# A minibinder against Bacillota tRNA (guanine(46)-N(7))-methyltransferase

The starting design is a 93-residue minibinder that sets one strand and flanking helices against tRNA (guanine(46)-N(7))-methyltransferase from Bacillota. All structures and binding effects here are computed, not measured.

Target sequence: MELSNVRAIPTNIEKIDEFFNENSISRIYINFCNPWPKKRHHKRRLTHPNFLAKYNKLLVEEGEIHFKTDDDNLFEASLEYFNENGFEVILITYDLANFDYPQNIETEYENKFKSLGIKIKFLIAKKK

Starting design: GFNFFIIAFKDLPLKLSADEFVKDLEEIKDAMLEQVKEESDDEEFVKKIEKELKERLKKAKEYAKKNPKISKDKLLKVAANFADYVSQSAKNQ

Folding the sequences together gives this model.
Amino acid sequence: MELSNVRAIPTNIEKIDEFFNENSISRIYINFCNPWPKKRHHKRRLTHPNFLAKYNKLLVEEGEIHFKTDDDNLFEASLEYFNENGFEVILITYDLANFDYPQNIETEYENKFKSLGIKIKFLIAKKK
Amino acid sequence: GFNFFIIAFKDLPLKLSADEFVKDLEEIKDAMLEQVKEESDDEEFVKKIEKELKERLKKAKEYAKKNPKISKDKLLKVAANFADYVSQSAKNQ
Repeated sequence: MELSNVRAIPTNIEKIDEFFNENSISRIYINFCNPWPKKRHHKRRLTHPNFLAKYNKLLVEEGEIHFKTDDDNLFEASLEYFNENGFEVILITYDLANFDYPQNIETEYENKFKSLGIKIKFLIAKKK
Repeated sequence: GFNFFIIAFKDLPLKLSADEFVKDLEEIKDAMLEQVKEESDDEEFVKKIEKELKERLKKAKEYAKKNPKISKDKLLKVAANFADYVSQSAKNQ
């Protein structure tokens, strides 16, 4: 098998669950995705229940979603989406820059957000 | 779009060689740049993204020279940070 162990997949793929085998993915990173603040657009959110159902099929048992956003409304809604759709939030912070998480690799954008007073919200959701 | 999932398959080893680490990041950079070229007609924007991803890959290669075994968590976080850069840069389009 010539495929790499890690892939970057554009989020505008309509049917991500058709490109990969069930129970084949151990971790999905969703960073700074579009918050789609208008209610008529909420189904476009990458954490919307329709997407979570697809991730749940693709993830192994105990597989994880690592989710970062600067948007408070998206983060709060996503907490509900995860909790109601087959995930357990096992780590959460509303201020990643001041959270004791030594595994985090702070990027240029995280430093920029800190200097602007913008807090990054972060969670890890584990497939039940 | 200019947002990406970064995904790890279940067969990803706990530790990678420096060569595997660099190869995976090169493939991720190429996939992102290909998508940016497909989604944007703005040549200046595309060149900016290409330059920055190449610079970030160069830094990852420098890290790999110092570290013969590299954790999967490091690989995933570097890859996710490539995605951060692209998505944030696109917000200014």

The binder's strand, Phe4 to Phe9, forms backbone hydrogen bonds with target Asn5, Arg7 and Ile9 on one side and Ser26, Arg27 and Tyr29 on the other. Helix 1 lies along target Ser4 to Pro10, helix 2 offers Arg56 to target Glu108, and helix 3 reaches target Tyr29, Ile105, Thr107 and Tyr109.

## L12K and K74I

Carrying L12K and K74I, the binder is predicted to bind like the starting design, which remains the running best. In the loop after the strand, Lys12 trades leucine's contact with target Val6 for a hydrogen bond to the target's Glu2 backbone, perhaps an even exchange. Position 74 makes no lasting contact either way.

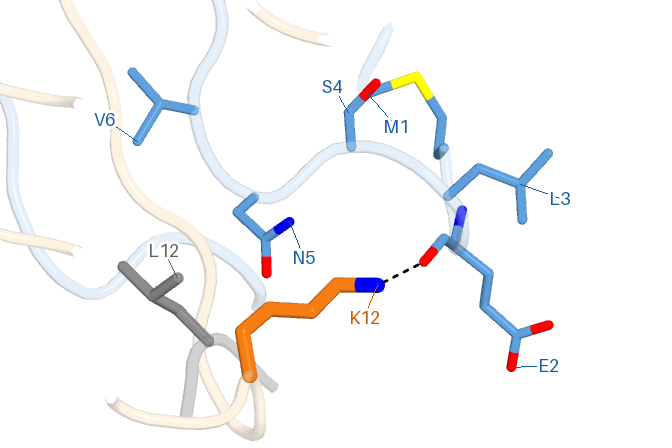
L12K near target Glu2, Asn5 and Val6, with the old side chain gray, the new one orange and target residues blue. These views use one predicted model apiece and draw its polar contacts as dashes; the description keeps to bonds found in a majority of the models.

## F4K, L12D and Q88I

The predicted effect of F4K, L12D and Q88I is reduced target engagement. Phe4 rests against target Ala8, Ile9 and Pro10, whereas Lys4 meets target Leu46 in a shifted pose that loses backbone bonds at the strand's start. Asp12 lets go of the target, while Ile88 stays against target Tyr109. Losing the ring may explain the shift, though no mutation is isolated.

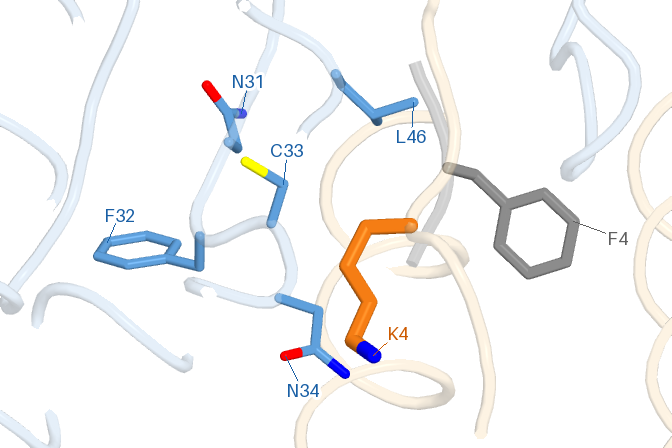
F4K near target Phe32, Cys33 and Leu46, with the old binder laid onto the new pose.

## I7F, A8H, L12A and Y85R

Here I7F, A8H, L12A and Y85R are examined, and predicted binding is greatly diminished. Phe7 keeps isoleucine's partners, and His8 adds contact with target Arg27 and Tyr29. Ala12 loses target Asn5 and Val6, and Arg85 loses a faint touch on target Tyr109. These contacts do not explain so large a drop.

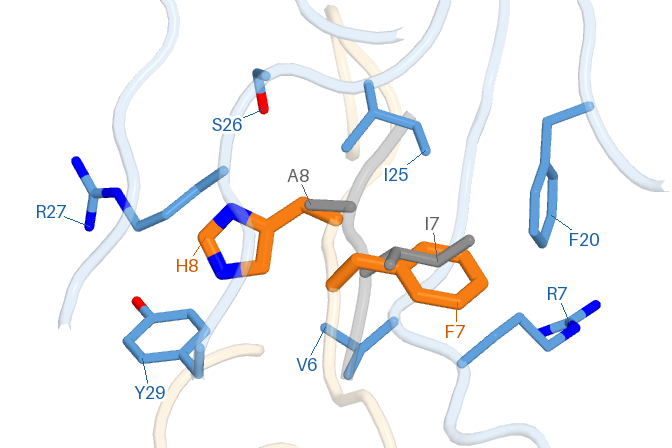
I7F and A8H among target Arg7, Phe20, Ile25, Arg27 and Tyr29.

## A8N and M32W

Under A8N and M32W, the modelled interface becomes weaker. Asn8 bonds to the backbone of target Ser24 but loses alanine's pairing with target Ser26 and Arg27. On helix 1, Trp32 meets target Pro10 instead of target Ala8. Either the lost pairing or the bulky indole could be responsible.

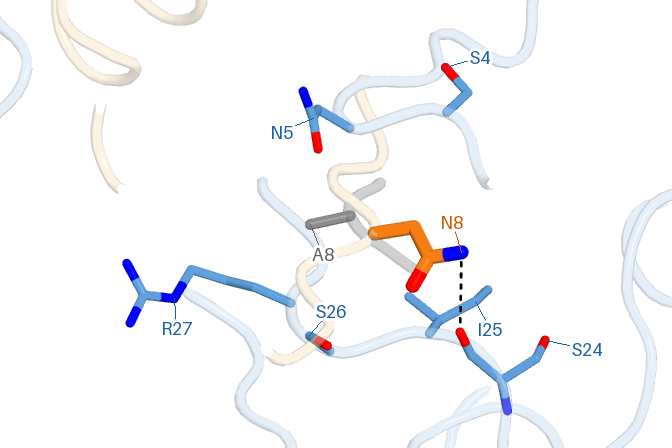
A8N beside target Ser24, Ser26 and Arg27.

## F4N, K10L, R56I and A80R

Carrying F4N, K10L, R56I and A80R, the binder is predicted to bind far worse and cannot be placed reliably. The mutations remove the ring beside target Pro10, the lysine beside target Ser24 and the salt bridge to target Glu108, and put a long, charged side chain near target Asn31. Their separate costs are unknown.

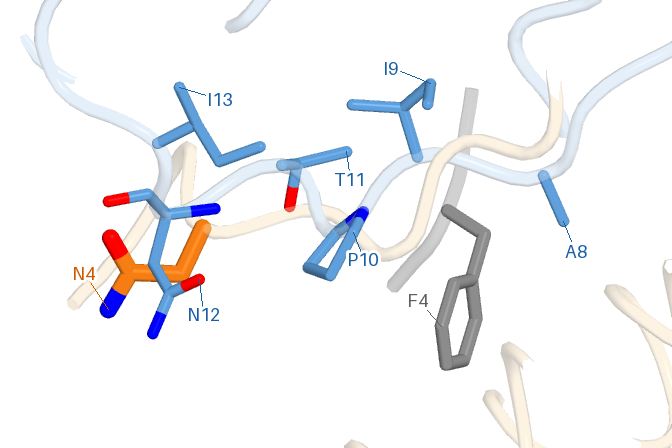
F4N near target Ala8, Ile9 and Pro10, with the variant laid onto the earlier design's pose.

## A8V and F9E

Together, A8V and F9E improve predicted target engagement, and this variant becomes the running best. Val8 preserves the backbone pairing and adds contact with target Arg27 and Tyr29. Where Phe9 leans against target Arg7, Glu9 forms a salt bridge, still touching target Phe20. Valine's preference for strands and the charge pairing are both plausible contributors.

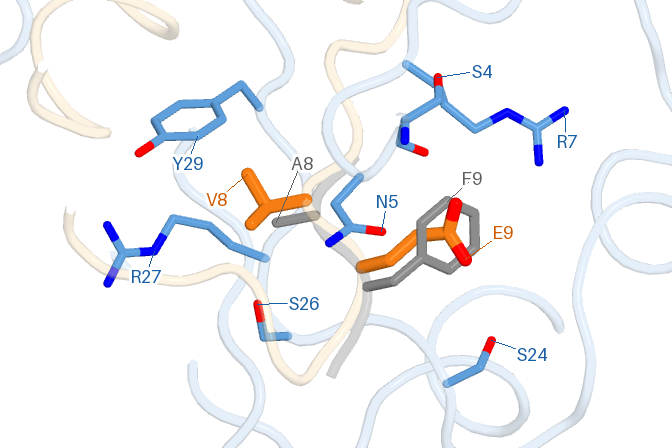
F9E and A8V with target Asn5, Arg7, Arg27 and Tyr29.

## A80L

Here A80L is examined alone. It enhances predicted binding and is carried forward. On helix 3, Ala80 only grazes target Asn31, Ile105 and Thr107, while Leu80 settles against target Tyr29 and Ile105. The longer aliphatic side chain probably fills hydrophobic space that alanine leaves open.

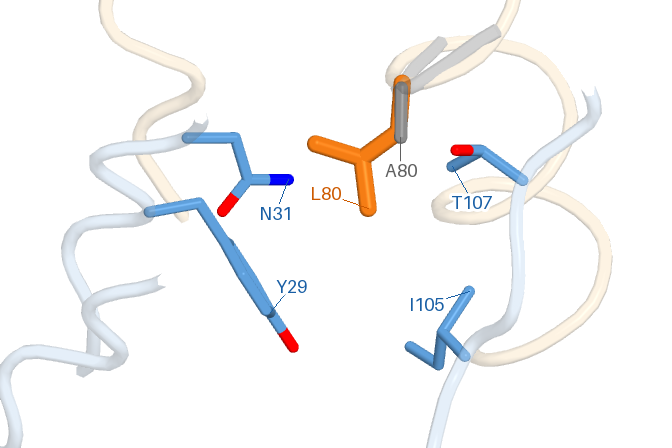
A80L among target Tyr29, Asn31, Ile105 and Thr107.

## A31V

Under A31V, the modelled interface becomes neither stronger nor weaker, and the running best stands. On helix 1, Val31 reaches target Pro10 where alanine only brushes target Ala8, apparently too small a gain to matter.

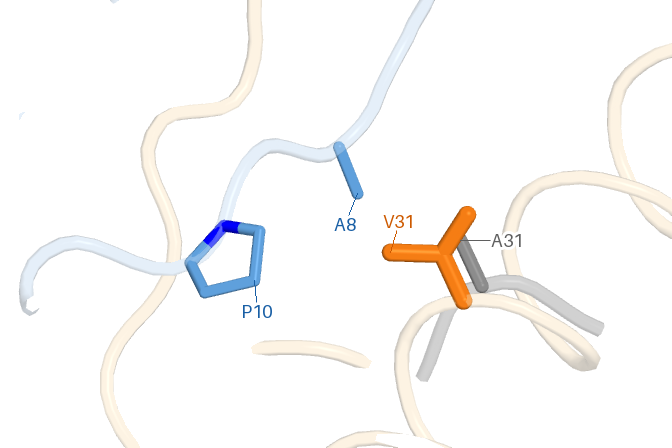
A31V beside target Ala8 and Pro10.

## I7M, K23R and D73N

Carrying I7M, K23R and D73N, the binder is expected to bind like the running best, which stays. Met7 sits loosely, without isoleucine's close fit against target Phe20, Ile25 and Ile28, and Arg23 and Asn73 only skim the target. The contacts do not explain why this loosening is tolerated.

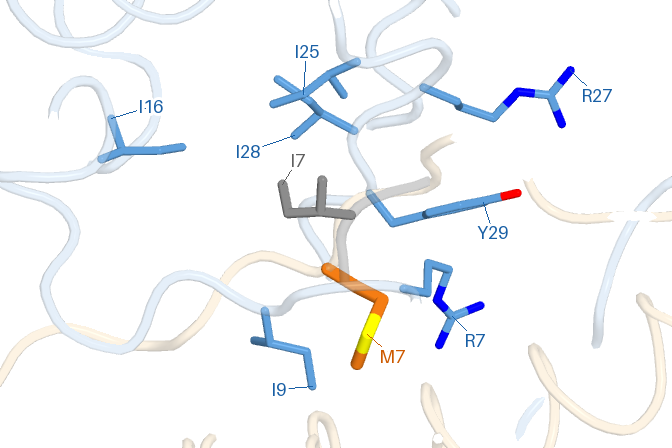
I7M among target Arg7, Ile9, Ile25 and Ile28.

## K91N

With K91N, predicted target engagement is comparable to the running best, and the mutation is not kept. On helix 3, Lys91 makes only glancing contact with target Tyr109, so the shorter asparagine probably has little to lose.

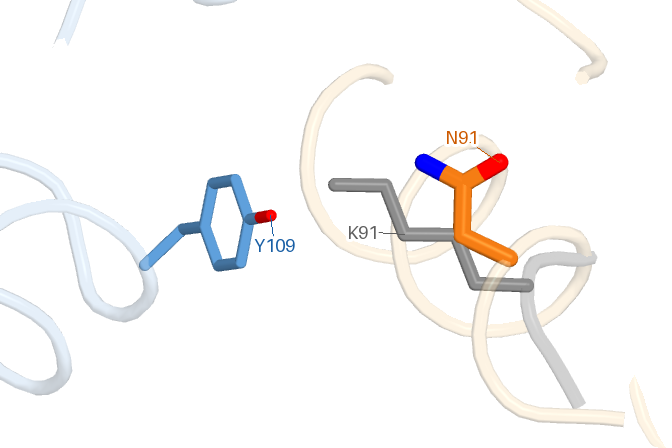
K91N near target Tyr109.

## I7K, D24A and A79G

Here I7K, D24A and A79G are examined, and predicted binding is diminished. Lys7 keeps its backbone bond but brings positive charge close to target Arg7 and among the hydrophobic target residues Ile9, Phe20 and Ile25, a likely penalty. Ala24 also gives up hydrogen bonds to the target's Asn5 and Val6 backbone, and Gly79 may loosen helix 3.

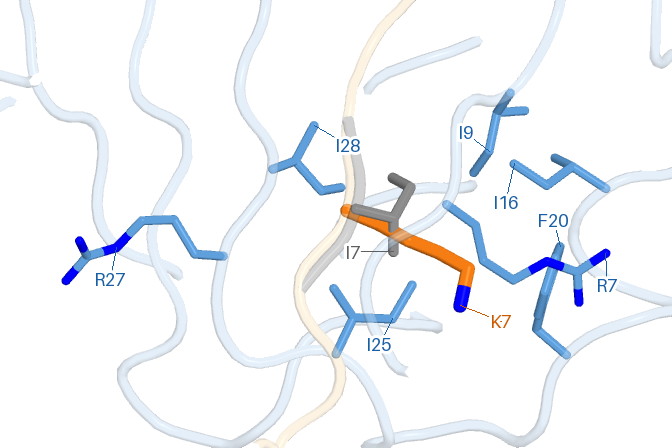
I7K among target Arg7, Ile9, Phe20 and Ile25.

## E9K

Under E9K, the modelled interface is about as strong as before, and Glu9 stays. Lys9 loses the salt bridge to target Arg7, keeps the backbone pairing with target Asn5 and finds hydrogen bonds to target Leu3 and Ser26. The salt bridge therefore appears replaceable.

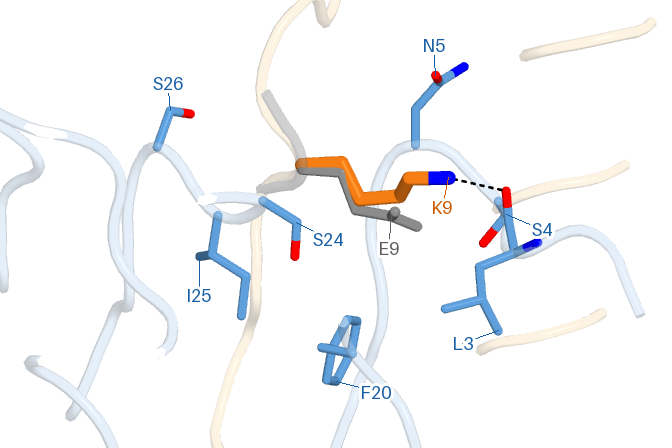
E9K near target Leu3, Asn5, Phe20 and Ser26.

## L12H

Carrying L12H, the binder is predicted to bind like the running best, so Leu12 remains. Histidine keeps the contact with target Asn5 and adds target Val6, suggesting that this loop position need not be aliphatic.

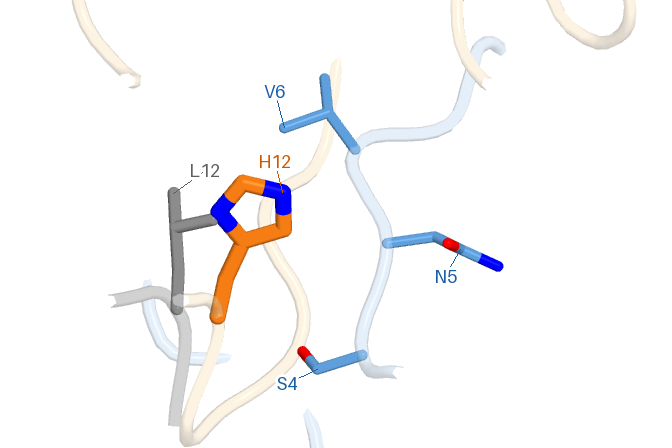
L12H beside target Ser4, Asn5 and Val6.

## L12P, K23D, M32L and L80Y

The computed effect of L12P, K23D, M32L and L80Y is sharply reduced engagement. Tyr80 keeps target Tyr29 but exchanges target Ile105 for the polar Asn31 and Thr107, and Leu32 loses target Ala8. Pro12 still touches target Asn5, and position 23 stays off the interface. Tyrosine may be too large for leucine's niche, but the other mutations could share the blame.

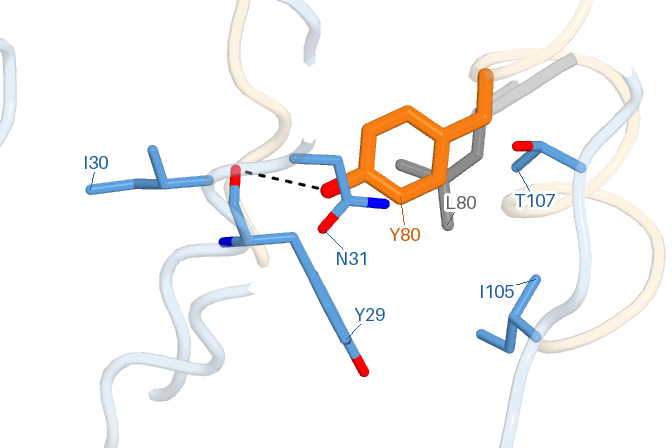
L80Y among target Tyr29, Asn31, Ile105 and Thr107.

## N3Q, D24A and L33I

Here N3Q, D24A and L33I are examined. Predicted binding is enhanced, and all three enter the running best. Just before the strand, Gln3 keeps asparagine's hold on target Thr11 while reaching target Cys33 and hydrogen bonding to the backbone of target Phe32 and Asn34. Ala24 again sheds aspartate's hydrogen bonds, and Ile33 makes no lasting contact. Glutamine's extra reach is the likeliest benefit, though it is not tested alone.

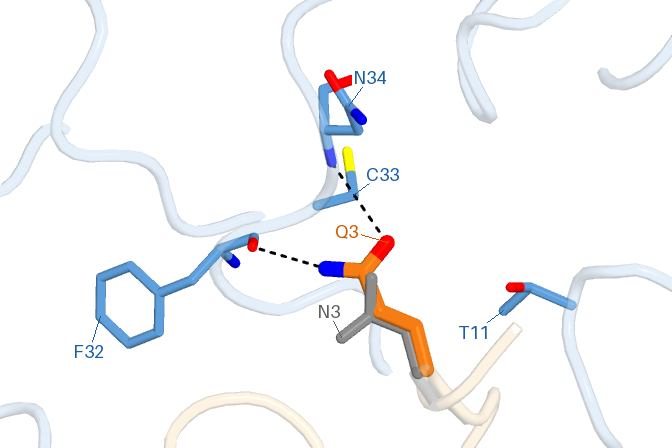
N3Q with target Thr11, Phe32, Cys33 and Asn34.

## K10L, L12F, Q35M and E39R

Under K10L, L12F, Q35M and E39R, the modelled interface becomes weaker. Leu10 loses backbone bonds to target Asn5 and Ser24, and Phe12 leaves target Asn5 and Val6. On helix 1, Met35 and Arg39 both forfeit hydrogen bonds to target Asn12. The cost may be spread across both regions.

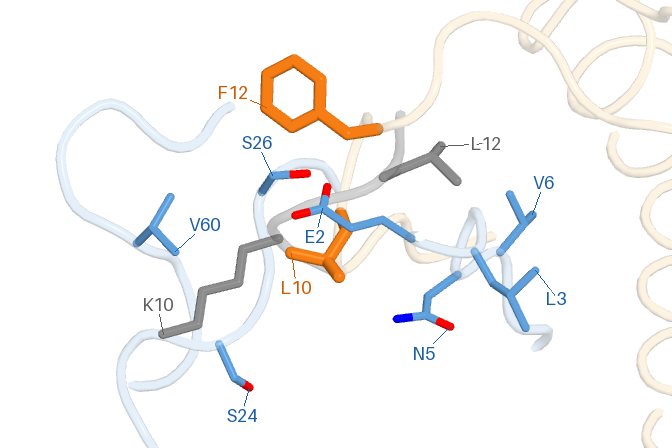
K10L and L12F near target Asn5, Val6, Ser24 and Val60.

## I7Y, E9F, R56Y and D84K

Carrying I7Y, E9F, R56Y and D84K, the binder is predicted to bind far worse, with no dependable placement. The side chains forming salt bridges to target Arg7 and Glu108 are gone, as is the aspartate bonded to target Thr107. Tyr7 may also crowd the site by target Ile28. Phe9 alone is an unlikely cause, since the starting design docks with it.

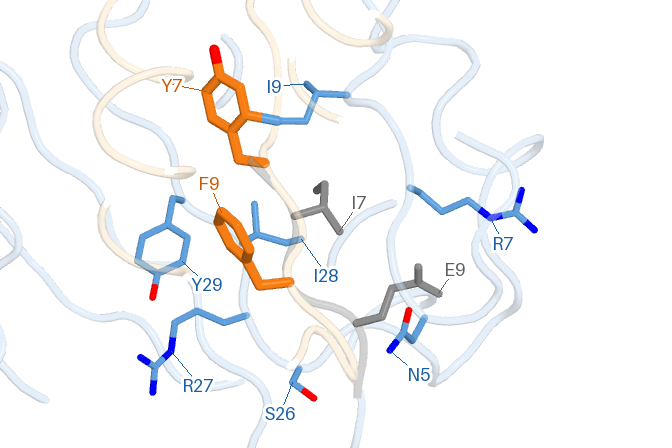
I7Y and E9F near target Asn5, Arg7 and Ile28, with the variant laid onto the earlier design's pose.

## N81Y

By itself, N81Y greatly reduces predicted target engagement. On helix 3, Asn81 lies against target Thr107 and Glu108 and hydrogen bonds to the latter's backbone. Tyr81 bonds to the backbone of target Glu106 instead, and binder Gln88 loses its hydrogen bond to target Tyr109. The ring probably disturbs a close fit that suits a short polar side chain.

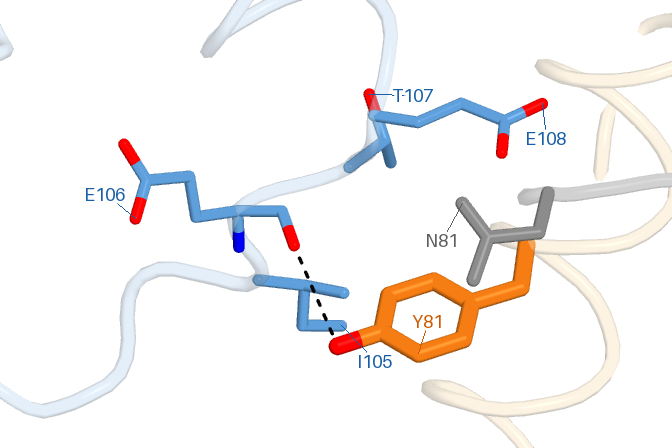
N81Y beside target Ile105, Glu106, Thr107 and Glu108.

## F2V, F5I, D11G and A31V

Here F2V, F5I, D11G and A31V are examined. Predicted binding is enhanced, and all four are kept. Ile5 retains the backbone pairing with target Ile9 and trades phenylalanine's contacts with target Thr11, Ile16, Leu46 and Tyr55 for target Ile28. Nearby, binder Ile7 gains contact with target Arg7 and Ile9. Val2 and Gly11 make little or no contact, and Val31, neutral alone earlier, again meets target Pro10. A β-branched residue at position 5 may seat the strand better, but the credit cannot be divided.

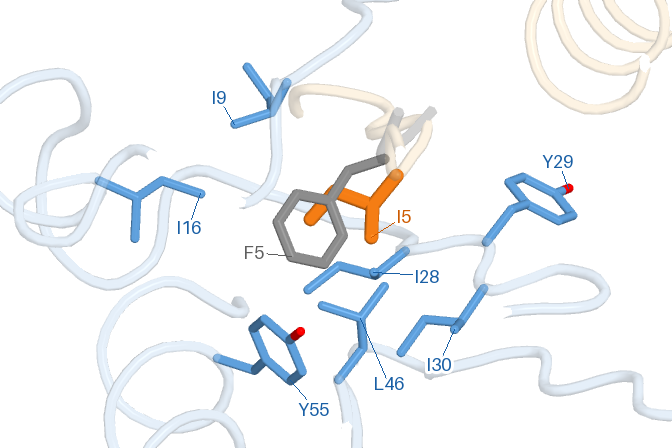
F5I among target Ile9, Ile16, Ile28, Leu46 and Tyr55.

## The resulting design

The overall best carries F2V, N3Q, F5I, A8V, F9E, D11G, D24A, A31V, L33I and A80L. It is predicted to bind far better than the start, with a confidently modelled interface.

Final design: GVQFIIIVEKGLPLKLSADEFVKALEEIKDVMIEQVKEESDDEEFVKKIEKELKERLKKAKEYAKKNPKISKDKLLKVALNFADYVSQSAKNQ

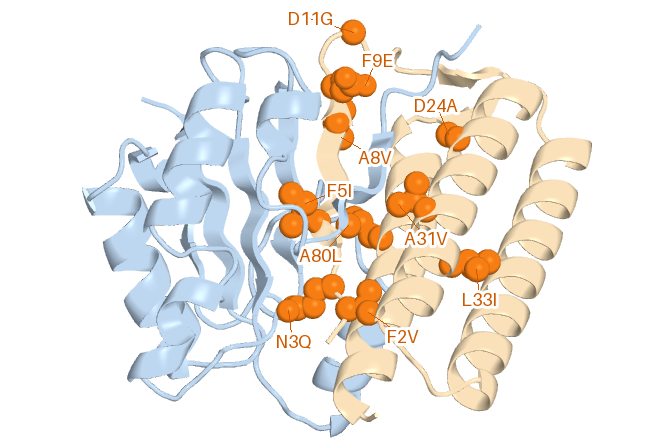
The whole final complex, with the target pale blue, the binder pale orange and side chains that differ from the start as orange spheres.

## What this target wants

The predictions favor a binder strand paired on both edges, with target Asn5 to Ile9 and Ser26 to Tyr29. The best version has Phe4 against target Pro10, followed by β-branched hydrophobic residues at positions 5 to 8. Position 7 tolerates methionine, and position 9 accepts glutamate or lysine. At the strand's ends, binder Gln3 and Lys10 hydrogen bond to the target's backbone.

On helix 3, single mutations give the clearest guidance: the predictions favor aliphatic Leu80 against target Tyr29 and Ile105, and compact, polar Asn81 against target Thr107 and Glu108. The best design also retains polar links from Gln35 and Glu39 to target Asn12, Arg56 to target Glu108, and Asp84 to target Thr107, although none is tested separately.

The predictions most directly disfavor tyrosine at binder position 81. With less certainty, because these mutations come in groups, they also disfavor polar replacements for Phe4, aromatic residues or lysine at 7, histidine or asparagine at 8, leucine at 10, and arginine or tyrosine at 80.